Nanobody mutations against a Streptomyces peptidoglycan binding-like domain

A tryptophan in a loop, with helices rich in charged residues nearby, was the most distinctive residue of this site. The target was a peptidoglycan binding-like domain-containing protein from an unclassified Streptomyces, possibly only one domain of it.

Target sequence: MTLSYGDEGPEVEDLQWRLRAAWVYFGPVDGRYGNKVREAVREFQRWRSIQGDPLGVYGPSTRAALEGEQSGN

Starting nanobody (VHH) sequence: QVQLVESGGGMVQPGGSLRLSCAASGFTFDDFSMHWVRRAPGKGPEWVSTITMSGLFTYYADSVKGRFTISRDNAKNTLYLQMNSLKPEDTALYYCAKPDKDRVGGGIGALYWGQGTQVTVSS

Backbone model:
Amino acid sequence: MTLSYGDEGPEVEDLQWRLRAAWVYFGPVDGRYGNKVREAVREFQRWRSIQGDPLGVYGPSTRAALEGEQSGN
Amino acid sequence: QVQLVESGGGMVQPGGSLRLSCAASGFTFDDFSMHWVRRAPGKGPEWVSTITMSGLFTYYADSVKGRFTISRDNAKNTLYLQMNSLKPEDTALYYCAKPDKDRVGGGIGALYWGQGTQVTVSS
């Protein structure tokens, strides 16, 4: 499922933990996709040269890269 | 070849200030968040501060909030840490770090580190 600015919930909370593990997010793990989460996703996308998702949007390509490189989800 | 070279460490009295620098080369500095990490004697590594690639957001460990300021100059490929109101517990080897694209998982193991610069705070 694609996550983007304004989304809330446990999937966003899981994303926040994953972004912290990737060292791009150090804001609160509160399940809210705000500006800090969007910036972290954008930085991960640039860092990994992710294609196919808009910058700052946690789409299928970004999810596959982030979750595929991390154990246990 | 990625290189991160820290400098600016030294000995200071409690209450003093130091400014650390990290010269970066061998990668596109602007594409990465940058971090300061420290290792105190007899302890494992501790995250200190992070600045996003544009510098728009900064983050600090609770133990250093209000005393340390991270900044970057992307035109000079340089990361900085201004440390004020230093305390003996700030004594550590301070490392500049970036995310390592070839590592996965969490924590300090996901970072590429420099050799560090020693900060010693003692009366």

All structures and mutation effects were computed, and none was measured in an experiment. Residues were numbered sequentially along each chain, without an antibody numbering scheme.

Mutant 1. Arg103→Glu and Gly107→Phe, both in the binder's CDR3, made predicted binding weaker than that of the starting design. One reversed a charge and the other put a ring on a flexible position. Neither design could be placed reliably on the target, so contacts offered no explanation.

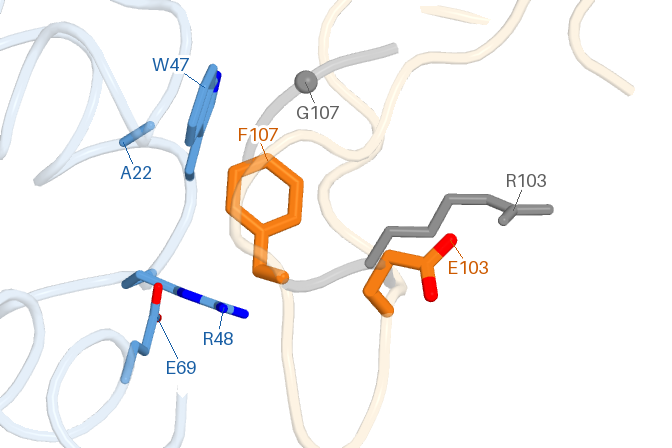
Gly107→Phe and Arg103→Glu near target Ala22, Trp47, Arg48 and Glu69, with the old binder laid onto the new pose, old side chains gray, new ones orange and target residues blue. Only one of the repeated predictions is pictured each time, with dashes for its possible hydrogen bonds; the text goes by what most predictions agree on, which may be fewer bonds.

Mutant 2. Ser54→His and Phe57→His in CDR2 were combined with Lys101→Met in CDR3, and predicted binding was weaker. CDR2 gained two polar rings and CDR3 lost a positive charge, but the binding geometry remained too uncertain to interpret.

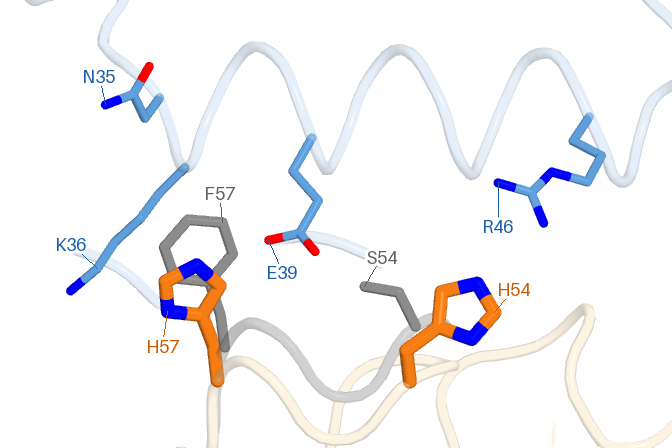
Phe57→His and Ser54→His, with target Asn35, Lys36, Glu39 and Arg46.

Mutant 3. With Ser33→Tyr alone in CDR1, predicted binding was again weaker. A bulky, rigid ring may have fitted poorly here, though there was no dependable model of the complex to check against. The starting design remained the current lead.

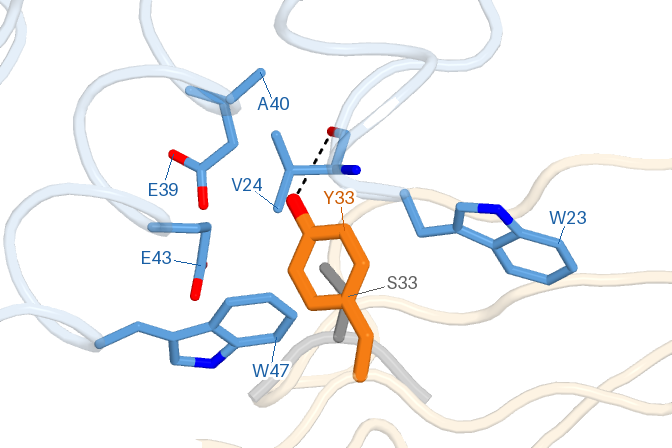
Ser33→Tyr among target Trp23, Val24, Glu39, Glu43 and Trp47.

Mutant 4. Pro99→Lys and Val104→Arg in CDR3 gave stronger predicted binding, and the nanobody now took up a well-defined position. Binder Lys99 packed against target Trp47 and hydrogen-bonded to the backbone of target Ala22, roles that suit lysine's hydrocarbon stem and amine tip. Binder Arg104 hydrogen-bonded to the backbone of target Gly68 and lay against Glu69. Neither mutation could be credited alone, and both were carried into the current lead.

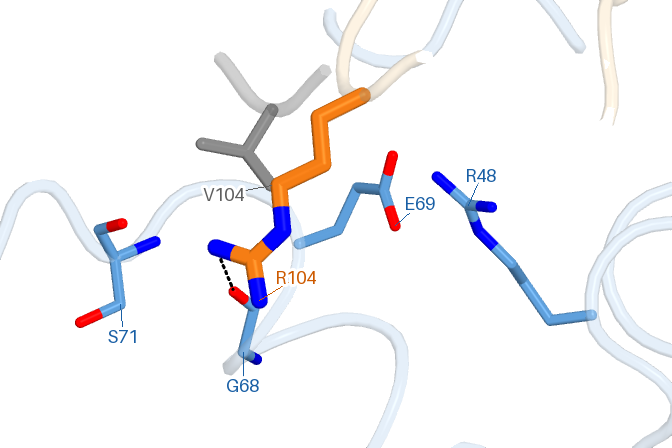
Val104→Arg beside target Arg48, Gly68, Glu69 and Ser71.

Mutant 5. Arg103→Leu in CDR3 left predicted binding about the same. Both residues hydrogen-bonded to target Arg48 through their own backbone, which probably explained why the side chain mattered little. Binder His35 also came into contact with target Trp23, without evident benefit. Arg103 was kept.

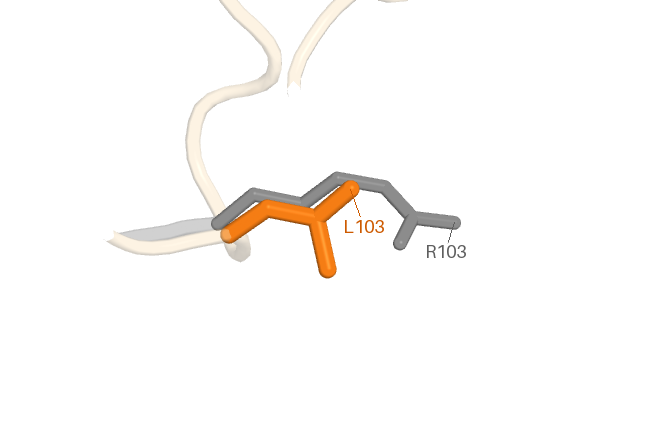
Arg103→Leu, with no target residue near enough to draw.

Mutant 6. After Gly107→Trp in CDR3, predicted binding was essentially unchanged. Glycine had only grazed target Trp23, whereas the new indole packed against it, as did binder His35. However, the backbone hydrogen bond between binder Gly106 and target Ala21 disappeared. The gains and the loss may have cancelled, and the current lead stood.

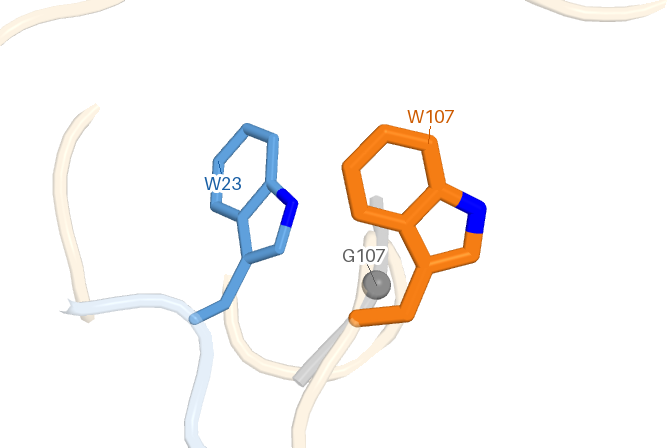
Gly107→Trp next to target Trp23.

Mutant 7. The CDR3 charge reversal Arg104→Glu made little difference to predicted binding and was not retained. The hydrogen bond to target Gly68 was lost, and the glutamate merely brushed target Arg48, Glu69 and Gly72. Arginine's contacts therefore seemed dispensable, however favorable they looked.

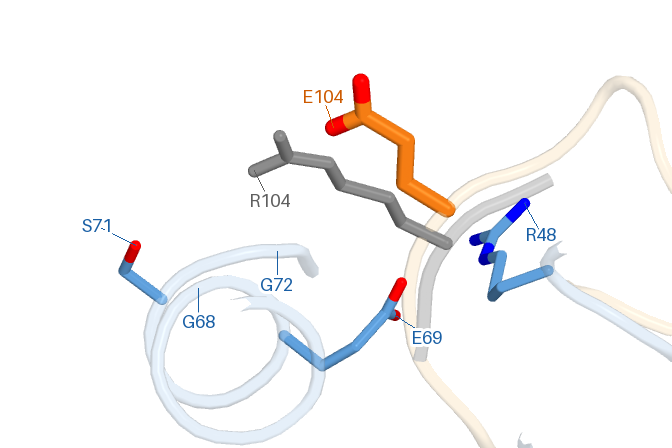
Arg104→Glu, with target Arg48, Gly68, Glu69 and Gly72.

Mutant 8. Asp31→Lys in CDR1, with Asp100→Lys and Leu111→Met in CDR3, made predicted binding far weaker. No reliable complex remained. In the current lead, binder Asp31 formed a salt bridge with target Arg46, binder Asp100 lightly touched target Trp47, and binder Leu111 rested on target Trp23. Turning the salt bridge into a meeting of positive charges was a plausible cause, but the three mutations were not separated. All were discarded.

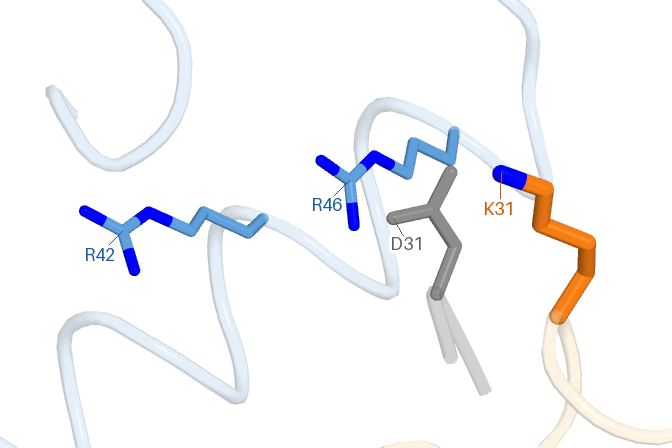
Asp31→Lys near target Arg42 and Arg46.

Mutant 9. Thr52→Ser in CDR2 and Arg104→Pro in CDR3 left predicted binding roughly level with the current lead. Serine preserved threonine's hydroxyl and the hydrogen bond to target Glu39. Proline made only glancing contact with target Arg48 and Glu69, again suggesting that binder position 104 needed no particular contact. Neither mutation was adopted here.

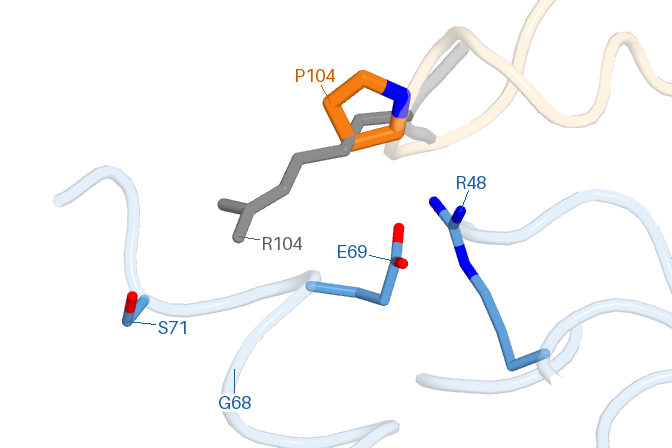
Arg104→Pro alongside target Arg48, Gly68, Glu69 and Ser71.

Mutant 10. Arg103→Tyr in CDR3 had no appreciable effect on predicted binding. As with leucine, the backbone hydrogen bond to target Arg48 persisted and binder His35 reached target Trp23. Charged, aliphatic and aromatic side chains had now served about equally, and arginine stayed.

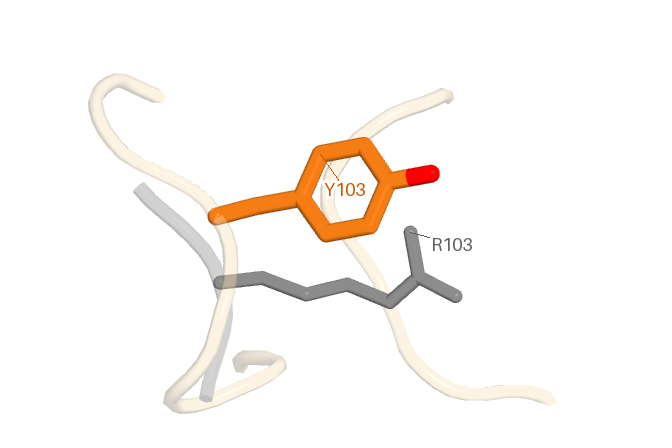
Arg103→Tyr, with no target residue within drawing range.

Mutant 11. With Tyr59→Trp in CDR2, predicted binding held steady. The larger ring kept tyrosine's packing against target Phe26 and Gly27, extended to Lys36, and hydrogen-bonded to the Phe26 backbone. The contacts did not reveal why these additions brought no gain. The current lead kept its tyrosine.

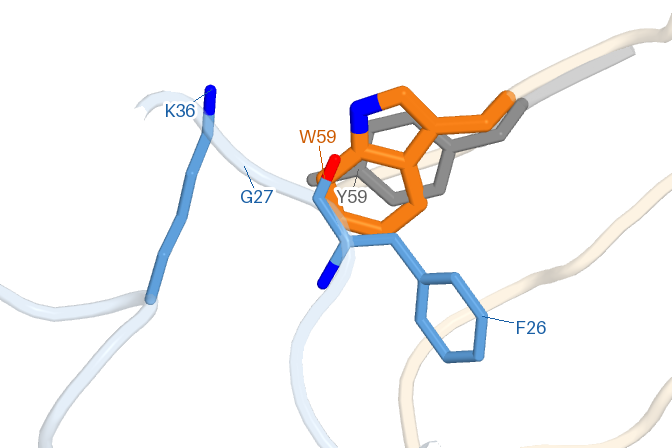
Tyr59→Trp, with target Phe26, Gly27 and Lys36.

Mutant 12. Gly107→Tyr in CDR3 produced no clear change in predicted binding and was set aside. Where glycine had skimmed target Trp23, tyrosine found no lasting partner. Elsewhere, binder His35 met target Trp23 and binder Arg104 formed a salt bridge with target Glu69. Binder position 107 appeared to have little use for an aromatic ring.

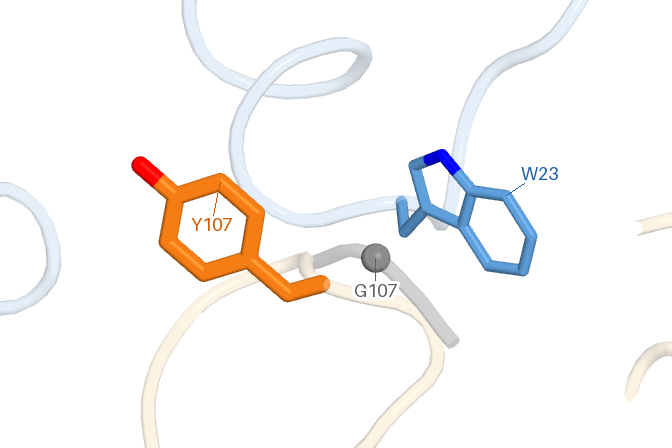
Gly107→Tyr and target Trp23.

Mutant 13. Ser33→Met in CDR1 was paired with Ile108→His in CDR3, and predicted binding stayed about the same. Methionine kept the backbone hydrogen bond to target Glu43 but traded serine's side-chain bond for packing against target Val24 and Glu43. Histidine lay against target Trp23, as isoleucine had. Binder Arg104 gained a salt bridge with target Glu69 while approaching the positive target Arg48. These exchanges may have balanced out, and the current lead was unchanged.

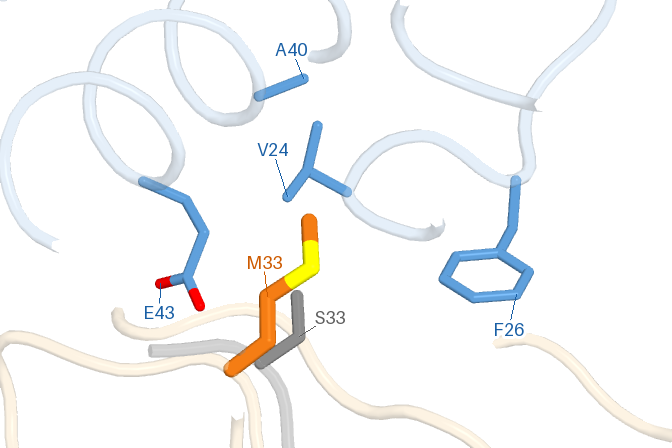
Ser33→Met among target Val24, Phe26, Ala40 and Glu43.

Mutant 14. The single CDR2 mutation Met53→Lys made predicted binding much weaker and was rejected. Methionine had packed against target Arg42, whereas the mutant could no longer be positioned with confidence. Lysine is similar in length, so its charge was the likely problem, through repulsion from target Arg42 and Arg46 or the cost of shedding water. Nearby target Glu39 and Glu43 apparently did not compensate.

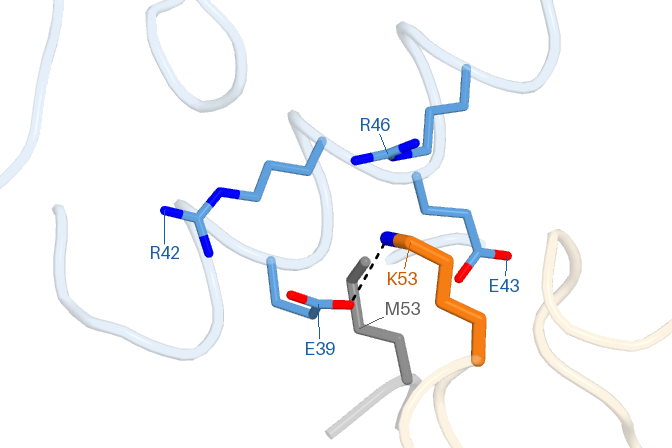
Met53→Lys, with target Glu39, Arg42, Glu43 and Arg46.

Mutant 15. Met53→Thr in CDR2 and Gly106→Gln in CDR3 resulted in weaker predicted binding. Threonine packed against target Glu43 instead of Arg42. Glutamine touched target Ala21 but lacked glycine's backbone-to-backbone hydrogen bond with it, and binder Gly105 lost its backbone bond to target Glu69. Binder His35 gained contact with target Trp23. Glycine's flexibility may have enabled the two lost bonds, although the shorter residue at binder position 53 could also have been responsible. Both mutations were dropped.

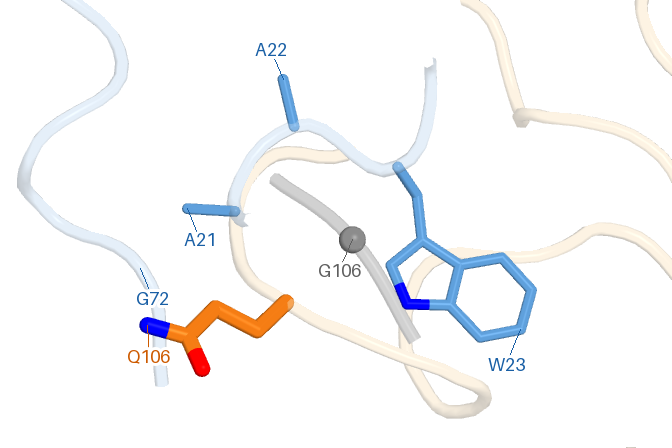
Gly106→Gln near target Ala21, Ala22, Trp23 and Gly72.

Mutant 16. With Met53→Leu in CDR2, predicted binding was stronger. Packing shifted from target Arg42 to Glu39 and Glu43, one helical turn apart. Glutamates have hydrocarbon stems, and leucine probably covered these well, offering more nonpolar surface than threonine without lysine's charge. This mutant became the current lead.

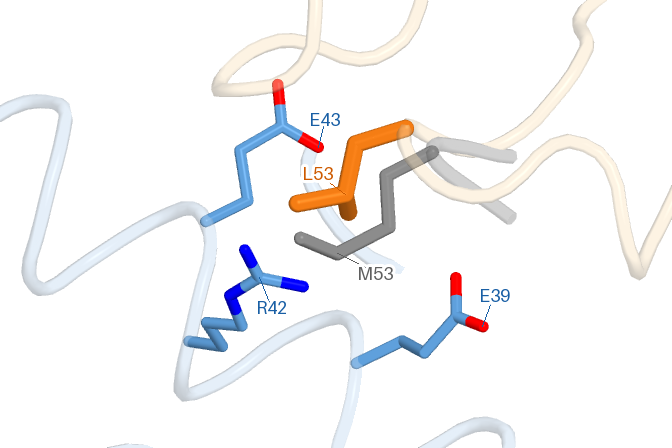
Met53→Leu beside target Glu39, Arg42 and Glu43.

Mutant 17. Tyr59→Phe in CDR2 led to weaker predicted binding, so tyrosine stayed. In the current lead tyrosine packed against target Phe26, and phenylalanine touched both Phe26 and Gly27, so the contacts did not explain the loss. Since tryptophan had been tolerated earlier, a polar group on the ring may have mattered.

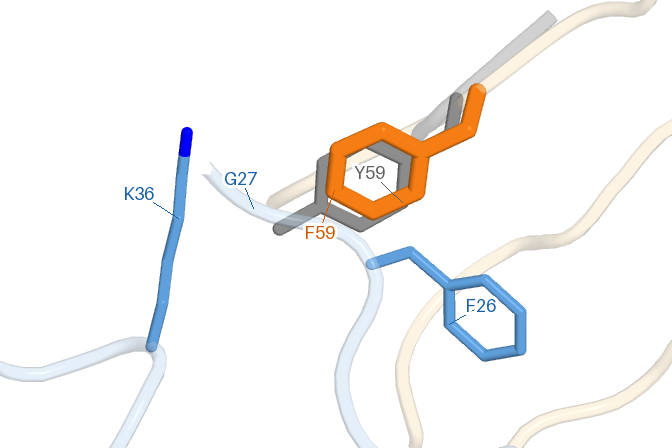
Tyr59→Phe, with target Phe26, Gly27 and Lys36.

Mutant 18. Ser33→Gly in CDR1, together with Thr52→Ser and Leu56→Glu in CDR2, made predicted binding stronger. Binder Gly33 kept the backbone hydrogen bond to target Glu43 but gave up the side-chain one, while binder Ser52 maintained the bond to target Glu39. Binder Glu56 placed a negative charge near that same glutamate, which leucine had hardly touched. A lost bond and a possible repulsion did not account for the gain, and no single mutation could be credited. All three were carried forward.

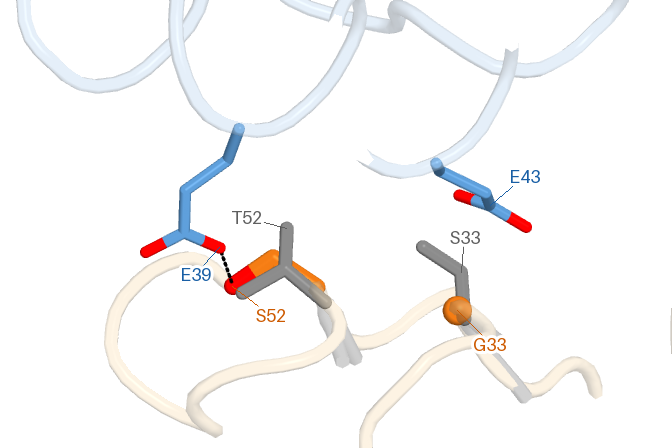
Ser33→Gly and Thr52→Ser, with target Glu39 and Glu43.

Mutant 18 was the best design overall, with a confidently modelled interface and far stronger predicted binding than the start. It carried Ser33→Gly, Thr52→Ser, Met53→Leu, Leu56→Glu, Pro99→Lys and Val104→Arg.

Final sequence: QVQLVESGGGMVQPGGSLRLSCAASGFTFDDFGMHWVRRAPGKGPEWVSTISLSGEFTYYADSVKGRFTISRDNAKNTLYLQMNSLKPEDTALYYCAKKDKDRRGGGIGALYWGQGTQVTVSS

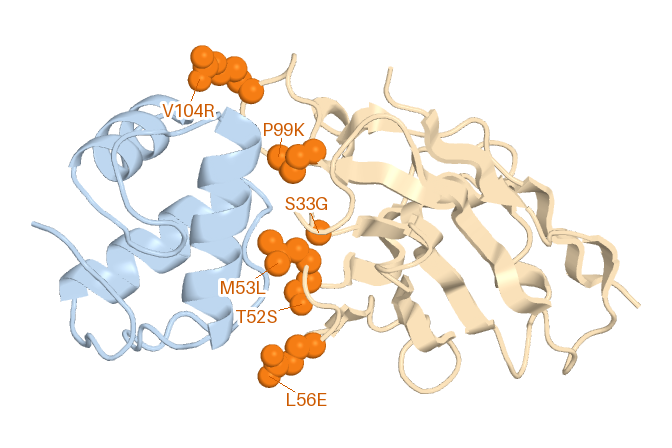
The whole final complex, with the target pale blue, the binder pale orange and side chains that differ from the start as orange spheres.

Along the target's charged helix, the predictions favored leucine at binder position 53, against target Glu43. The best design surrounded it with polar contacts: an acidic residue at binder position 31 for target Arg46, small hydroxyl residues at 52 and 54 for target Glu39, and a backbone bond from 33 to target Glu43. Binder Phe57 lay along the same helix.

The target's aromatic residues were met by rings and hydrocarbon chains. Target Trp23 was covered by binder Ile108, Leu111 and framework Trp47, and target Trp47 by binder Phe32 and Lys99, which also bonded to the target backbone. Target Phe26 met binder His35, Thr50 and position 59, where the predictions favored tyrosine or tryptophan. CDR3 made many of its hydrogen bonds through its backbone, including at Gly105 and Gly106, while positions 103, 104 and 107 accepted varied side chains once the interface had formed.

The predictions argued against lysine at binder position 53, phenylalanine at 59 and, in the starting design, tyrosine at 33. Less certainly, because other mutations accompanied them, they also disfavored reversing the charge of binder Asp31 and replacing Gly106.